The target is ComR, a helix-turn-helix transcriptional repressor from Burkholderiales, and the sequence here may cover just one domain. The binder is a nanobody, and its site is a largely helical surface with an adjoining loop. Every structure and binding effect below is a computed estimate that experiments would have to confirm.

Target sequence: MARPRNFDEATVTSQAAAVFGRLGYNAASIDDLVKATGLLRGSLYKAFGSKQHLFERVLAQALQPGWPARQEAVDLLIIALKELAPADAAITALCRAAVLETGAATARLLGERLLHPLDPPPKETPPCLSSN

Starting nanobody: QVQLVESGGGLVQAGGSLRLSCAASGFTSPRLAVYWYRQAPGKEREWVAAIVLFADITRYADSVKGRFTISRDNAKNTVYLQMNSLKPEDTAVYYCNVLAAITPARAEDYWGQGTQVTVSA

In silico complex, binder last:
């Protein structure tokens, strides 16, 4: 008898996206993905095949139209380019299509996102100056 | 032997339409994506449109959005570029570029020889 299962593949993909976005591809473990999605390890593999195939699905979903305005999609593209693209044919195809679409704006888009953690915190009003 | 054959180019008046074909044969590895590029005389090659076959994702350069549509016929292993509302600035040699998975870890690019599109005023 097939195990009853009530999961939405799009929801699971989004939960995995949050893990990959936070940890990166290589550092995200199957256990991290199990915890975030609530799927058993075997169910995750049955649904997606591998961590690599799961990330491919995550990236394809993230790169839907309007993606340059979504921080999480930009983060996933950066992760794909840095950790996967030279060694994953499907990721290369997805990344190339996205980068071609952003064209000359690509370097600024990715660079601004990469540099964001270096931005100083917003200035506080004078009563809160001690917290910086 | 891998072959990519572009066809459907020709001479057309401004405002007209053409449909380009990129017919693929001899691939033993999965085709992942097809990219259309064009090159006008004295200019650098520029990207026009892409389809990521396994994800059904299409993308277009800003200069052709709303006028060009990329589509596929899986039975014929062919990708099409429907070009409507053609302008003289669309005059170029159009190239089909296929990205194929040699292994899951490695992809290679294949190029056709191009088809001429000439749009007269």
């Amino acid at each position: 008898m097939a195990r009853p299962r009530n999961f939405d593949e799009a929801t699971v993909t989004s939960q995995a996206a949050a893990v990959f976005g936070r940890l990166g591809y290589n550092a995200a473990s199957i256990d991290d993905l199990v915890k975030a999605t609530g799927l058993l390890r075997g169910s995750l593999y049955k649904a997606f095949g591998s961590k690599q195939h799961l990330f491919e699905r995550v990236l394809a979903q993230a790169l839907q139209p309007g993606w340059p305005a979504r921080q999480e999609a930009v983060d996933l593209l950066i992760i794909a380019l840095k950790e996967l693209a030279p060694a994953d044919a499907a990721i290369t195809a997805l990344c190339r299509a996205a980068v071609l679409e952003t064209g000359a704006a690509t370097a600024r888009l990715l660079g601004e996102r990469l540099l964001h953690p270096l931005d100083p915190p917003p200035k506080e009003t004078p009563p809160c100056l001690s917290s910086n | 032997q891998v072959q990519l054959v572009e066809s459907g180019g020709g001479l057309v008046q401004a405002g007209g339409s053409l449909r380009l074909s990129c017919a693929a044969s001899g691939f033993t590895s999965p085709r992942l994506a097809v990219y259309w590029y064009r090159q006008a005389p004295g200019k650098e090659r520029e990207w026009v449109a892409a389809i990521v076959l396994f994800a059904d994702i299409t993308r277009y350069a800003d200069s052709v959005k709303g006028r060009f549509t990329i589509s596929r016929d899986n039975a014929k292993n062919t990708v099409y570029l429907q070009m409507n509302s053609l302008k003289p600035e669309d005059t170029a040699v159009y190239y089909c570029n296929v990205l194929a998975a040699i292994t899951p870890a490695r992809a290679e690019d294949y190029w056709g020889q191009g088809t001429q599109v000439t749009v007269s005023a």

Numbering runs sequentially along each chain, not by an antibody scheme. The target's site combines an alanine-rich stretch, from A87 to A98, with leucines and the charged E56, R96 and E101.

At the start, the binder's CDR1 places L32 against target A89 and Y35 against target R96 and L100. In CDR2, V52 and F54 cover target A93 and L94, while R59 forms a salt bridge with target E101. In CDR3, L99 lies against target A93 and R96, and D109 pairs with that arginine. All replacements are in the binder, and each design is built on and compared with the running best, initially this starting nanobody.

## Design 1

How does Y35S + L99K, in CDR1 and CDR3, compare with the start?

Result: It ranks far lower, and no reliable binding pose emerges. Serine removes the ring that covered target R96 and L100, while lysine brings a positive charge near R96. Either could be responsible.

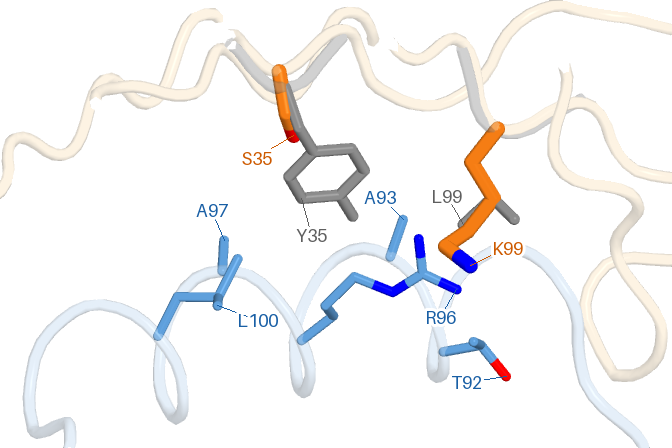
Y35S + L99K overlaid on the earlier pose near target A93, R96 and L100, with old side chains gray, new ones orange and target residues blue. These views use one predicted model apiece and draw its polar contacts as dashes; the text follows the consensus of the predictions, so the two can differ.

## Design 2

What does I102R + P104S + A105K do in CDR3?

Result: The rank is about the same, so the start remains the running best. Position 102 has no lasting contact either way. The backbone hydrogen bond to target A89 passes from position 104 to K105, which also bonds to target Q52, so gains may offset losses.

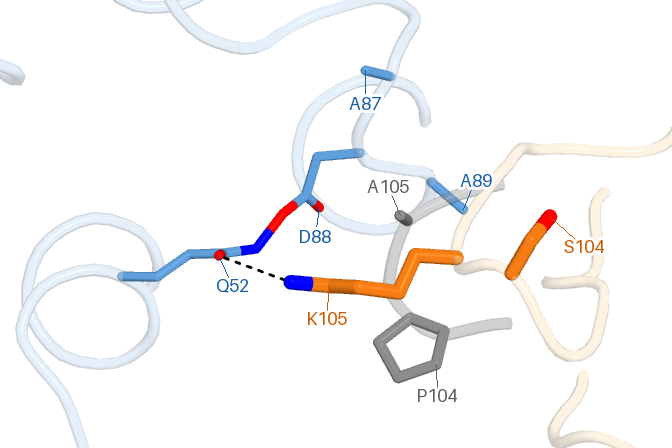
P104S + A105K beside target Q52, A87, D88 and A89.

## Design 3

How does Y35F + A55S + I57V, in CDR1 and CDR2, fare?

Result: It ranks higher and becomes the running best. Without its hydroxyl, F35 gives up a hydrogen bond to the backbone of target A93, but adds A97 to its contacts with R96 and L100. Positions 55 and 57 only graze the target. A nonpolar ring plausibly suits this patch, although the gain belongs to the three replacements together.

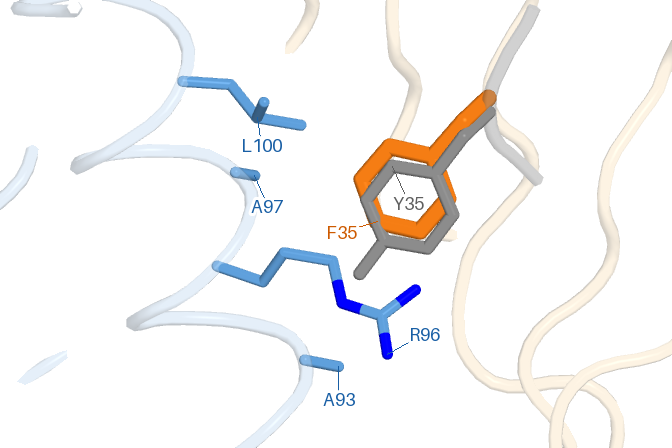
Y35F among target A93, R96, A97 and L100.

## Design 4

What happens with F54W in CDR2?

Result: The design ranks far lower. Phenylalanine rests on target A90 and L94, whereas tryptophan touches A90 and A93. Binder L32 also loses target A89 and A93, suggesting that the larger ring disturbs neighboring packing. A new salt bridge from binder R31 to target E56 does not compensate.

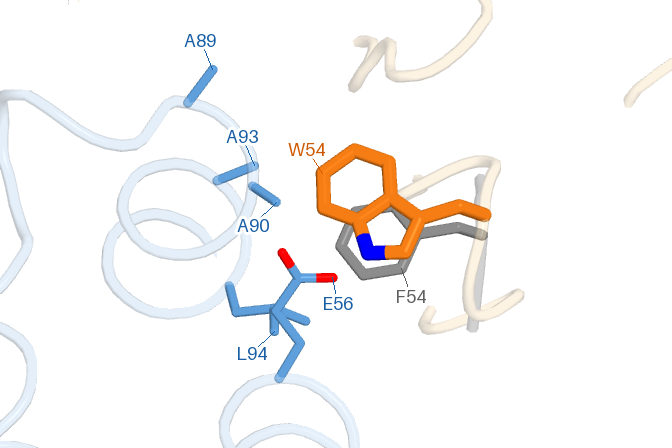
F54W near target E56, A90, A93 and L94.

## Design 5

Where does S55V, also in CDR2, land?

Result: Its rank is essentially unchanged, and S55 stays. Serine only brushes target A60 and L94, while valine settles against A60. This extra nonpolar contact appears to add little.

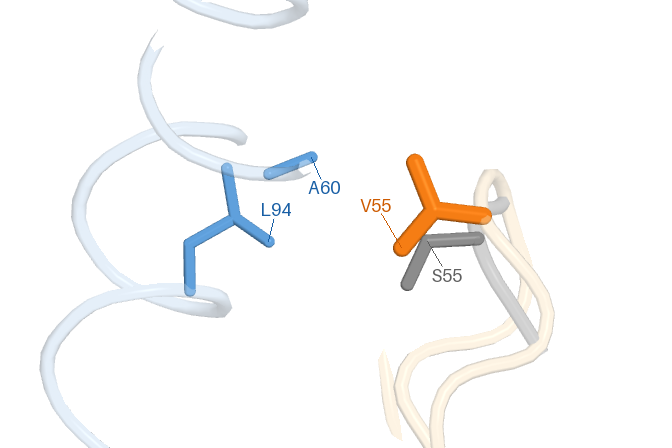
S55V beside target A60 and L94.

## Design 6

What is the effect of A105V in CDR3?

Result: This design ranks far lower. Both side chains touch target A87. Elsewhere, binder L32 loses target A93 and binder R59 loses target A98, while binder K65 gains a salt bridge to target E101. These shifts do not clearly explain so large a drop.

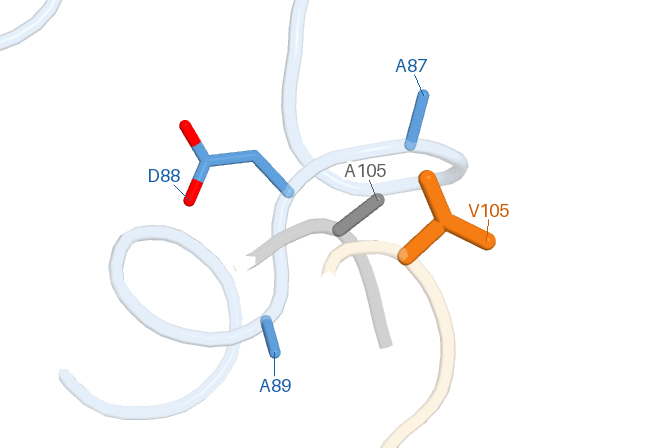
A105V beside target A87, D88 and A89.

## Design 7

How does L32P + R59T + A107P, spanning all three CDRs, compare?

Result: It ranks lower. Both prolines touch more of the target around A89, but binder P104 loses its backbone bond there. T59 still touches target E101, yet gives up the salt bridge, the hydrogen bond to target L63 and the packing on A97 and A98. Threonine may be too short, though the prolines could share the blame.

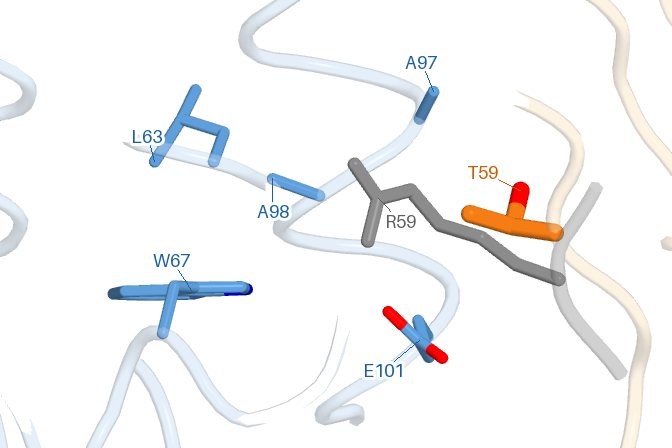
R59T near target L63, W67, A97, A98 and E101.

## Design 8

What follows from L99I + A105P in CDR3?

Result: The pair ranks lower. I99 keeps target A93 and R96 and adds A89, while P105 loosens the contact with target A87. The binder shifts, with CDR3 gaining target P86 and CDR1's L32 losing A89 and A93. Branching at 99 or stiffening at 105 could cause this movement.

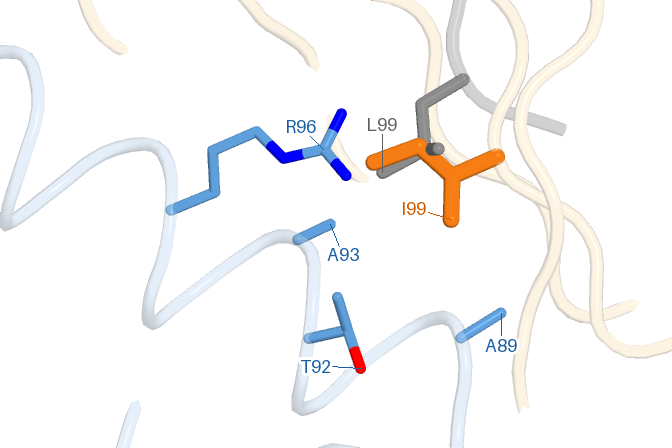
L99I among target A89, T92, A93 and R96.

## Design 9

How does N97W in CDR3 perform?

Result: It ranks far lower, without a dependable pose. The binder's asparagine hydrogen-bonds to target R96. Tryptophan cannot supply the same acceptor oxygen and is probably too bulky for the space.

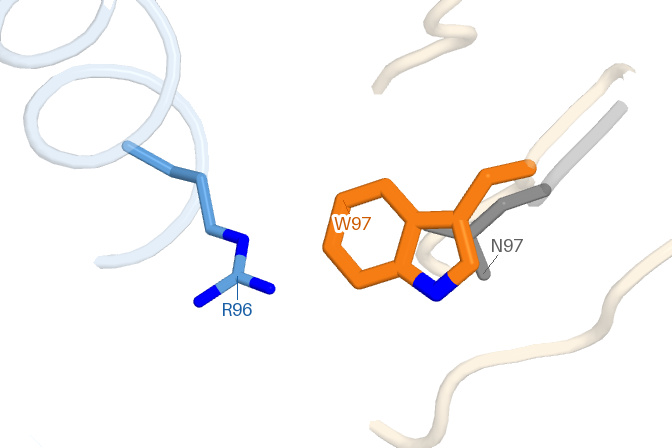
N97W beside target R96.

## Design 10

What does A101L + A105K do in CDR3?

Result: The combination ranks far lower. Binder position 101 only skims target A89 before and after, and K105 weakens the packing on target A87. Binder P104 loses its backbone bond to A89, and this time K105 does not take it over. Since A105K was tolerated in design 2, its surroundings probably matter.

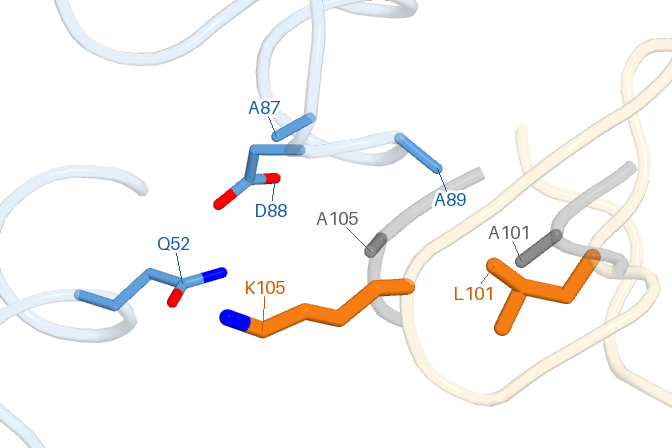
A101L + A105K near target Q52, A87, D88 and A89.

## Design 11

Where does L99R in CDR3 rank?

Result: Far lower, and the model finds no convincing pose. Leucine lay against target A93 and R96, so arginine would place one positive charge beside another. Repulsion is a reasonable inference, and it also fits the lysine in design 1.

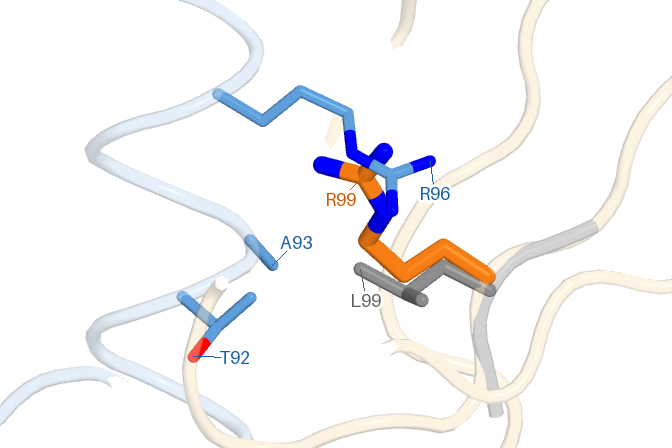
L99R overlaid on the earlier pose near target T92, A93 and R96.

## Design 12

What comes of P104I in CDR3?

Result: The design ranks far lower. The backbone hydrogen bond to target A89 survives, so contacts do not explain the drop. Proline may help shape the loop, although design 2 tolerated serine here alongside other replacements.

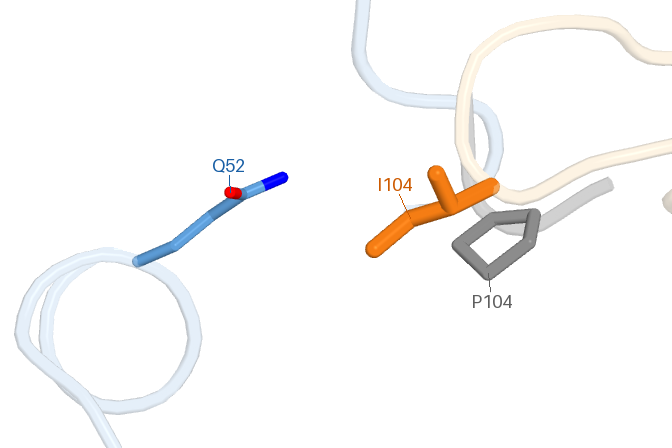
P104I with target Q52.

## Design 13

How does R31P + F35Y + A107P, in CDR1 and CDR3, fare?

Result: It ranks far lower, and its placement on the target is uncertain. Binder R31 had no stable contact, F35 covered target R96, A97 and L100, and binder A107 touched target A89. Tyrosine allowed a pose at the start, so loop distortion by the prolines is plausible but unproven.

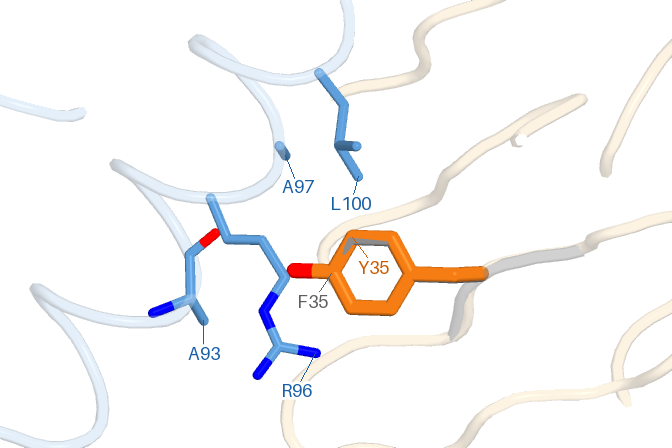
F35Y overlaid on the earlier pose near target A93, R96, A97 and L100.

## Design 14

What about F35Y + A105S + R106E, in the same two loops?

Result: This set ranks far lower. Y35 regains the hydrogen bond to target A93 but loses A97, and contacts added in design 3 by binder L32 and R59 disappear. S105 still touches target A87, and position 106 stays peripheral. This fits a preference for F35, without ruling out a cost from the CDR3 replacements.

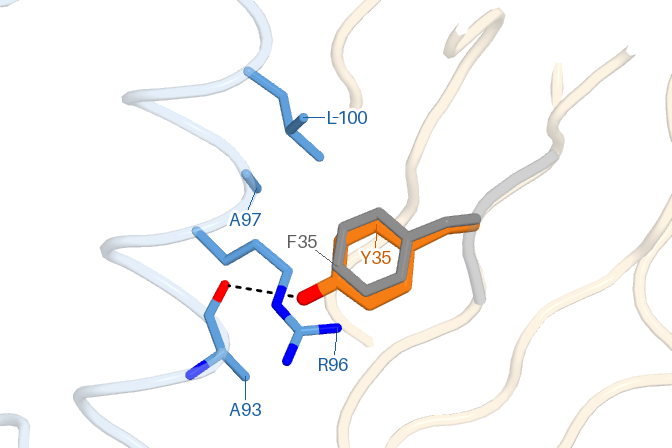
F35Y among target A93, R96, A97 and L100.

## Design 15

What does R59M do in CDR2?

Result: It ranks higher and is carried forward as the running best. Methionine gives up arginine's salt bridge to target E101 and hydrogen bond to L63. It instead packs against target L63 and W67 while keeping A97, A98 and E101. Binder K65 now pairs with E101, and binder V57 settles onto target A60 and L94. A long, flexible, nonpolar side chain seems to suit this mostly hydrophobic patch.

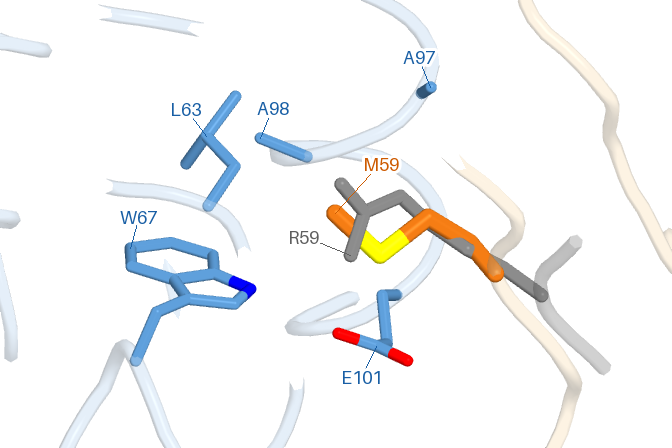
R59M among target L63, W67, A97, A98 and E101.

## Design 16

How does A33S + R106H, in CDR1 and CDR3, compare?

Result: It ranks far lower. Position 33 only brushes target A93 either way, and H106 loses arginine's faint contact with target A89. Binder L32 comes away from target A89 and A90, and binder A105 from target A87. Despite new polar contacts elsewhere, that lost packing may be the cost.

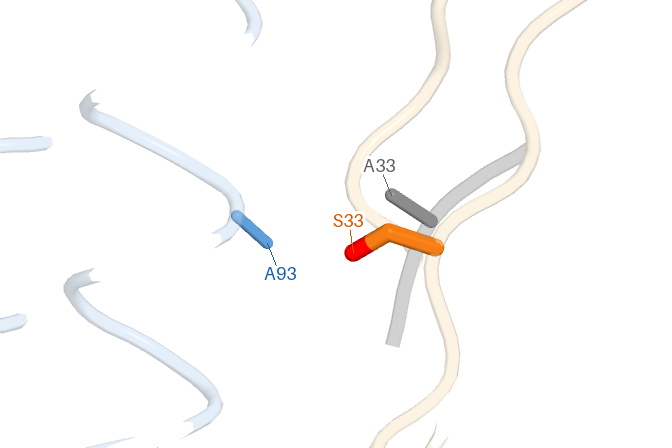
A33S beside target A93.

## Design 17

What is the effect of F54R + L99Y, in CDR2 and CDR3?

Result: The pair ranks higher and becomes the running best. R54 trades packing on target A90 and L94 for a salt bridge with target E56. Y99 keeps target A93 and exchanges R96 for T92. Charge pairing and an uncharged ring against the helix both make chemical sense, but neither replacement is tested alone.

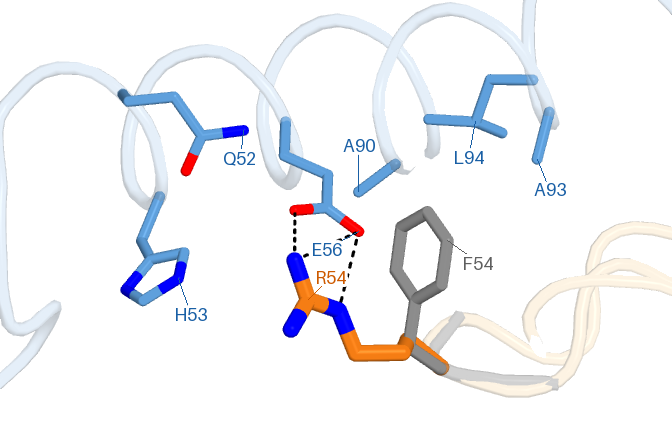
F54R near target H53, E56, A90, A93 and L94.

## Design 18

How does R54K + D109Q, in CDR2 and CDR3, fare?

Result: It ranks lower. K54 retains the salt bridge to target E56. Q109 turns the salt bridge with target R96 into a hydrogen bond, and binder Y37 also bonds to R96. Losing the negative charge is a likely cost, though lysine may contribute.

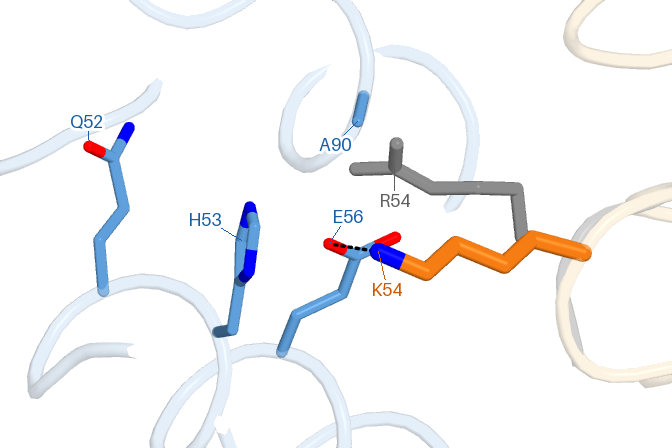
R54K near target Q52, H53, E56 and A90.

## What the predictions favor

The best overall is design 17, which carries Y35F + F54R + A55S + I57V + R59M + L99Y. It ranks far higher than the start, and its interface is predicted with confidence.

Final nanobody: QVQLVESGGGLVQAGGSLRLSCAASGFTSPRLAVFWYRQAPGKEREWVAAIVLRSDVTMYADSVKGRFTISRDNAKNTVYLQMNSLKPEDTAVYYCNVYAAITPARAEDYWGQGTQVTVSA

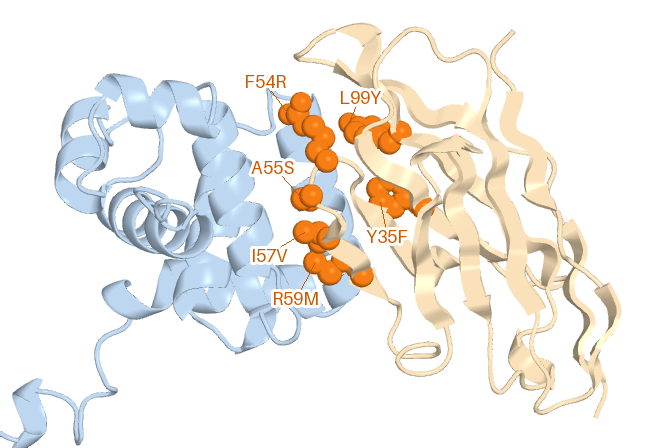
The final complex, with the target pale blue, the binder pale orange and side chains that differ from the start as orange spheres.

The predictions favor a nonpolar center. Binder F35 and framework W47 cover target L100, binder V52 and V57 cover target L94, and binder L32 rests on target A89 and A90. Position 59 favors a long hydrophobic side chain reaching target L63 and W67, with methionine the only gain isolated by a single replacement. Position 99 suits an uncharged residue against target A93, such as leucine or tyrosine.

Around this center, the favored design matches the target's charges: binder R54 with target E56, binder K65 with target E101, and binder D109 and N97 with target R96. Binder P104 and A105 hold CDR3 against target A89 and A87.

The predictions argue against positive charge at binder position 99, tryptophan at 54 or 97, isoleucine at 104 and valine at 105. On evidence from combined replacements only, they also discourage shortening 35 or 59, neutralizing 109 and adding prolines to the loops.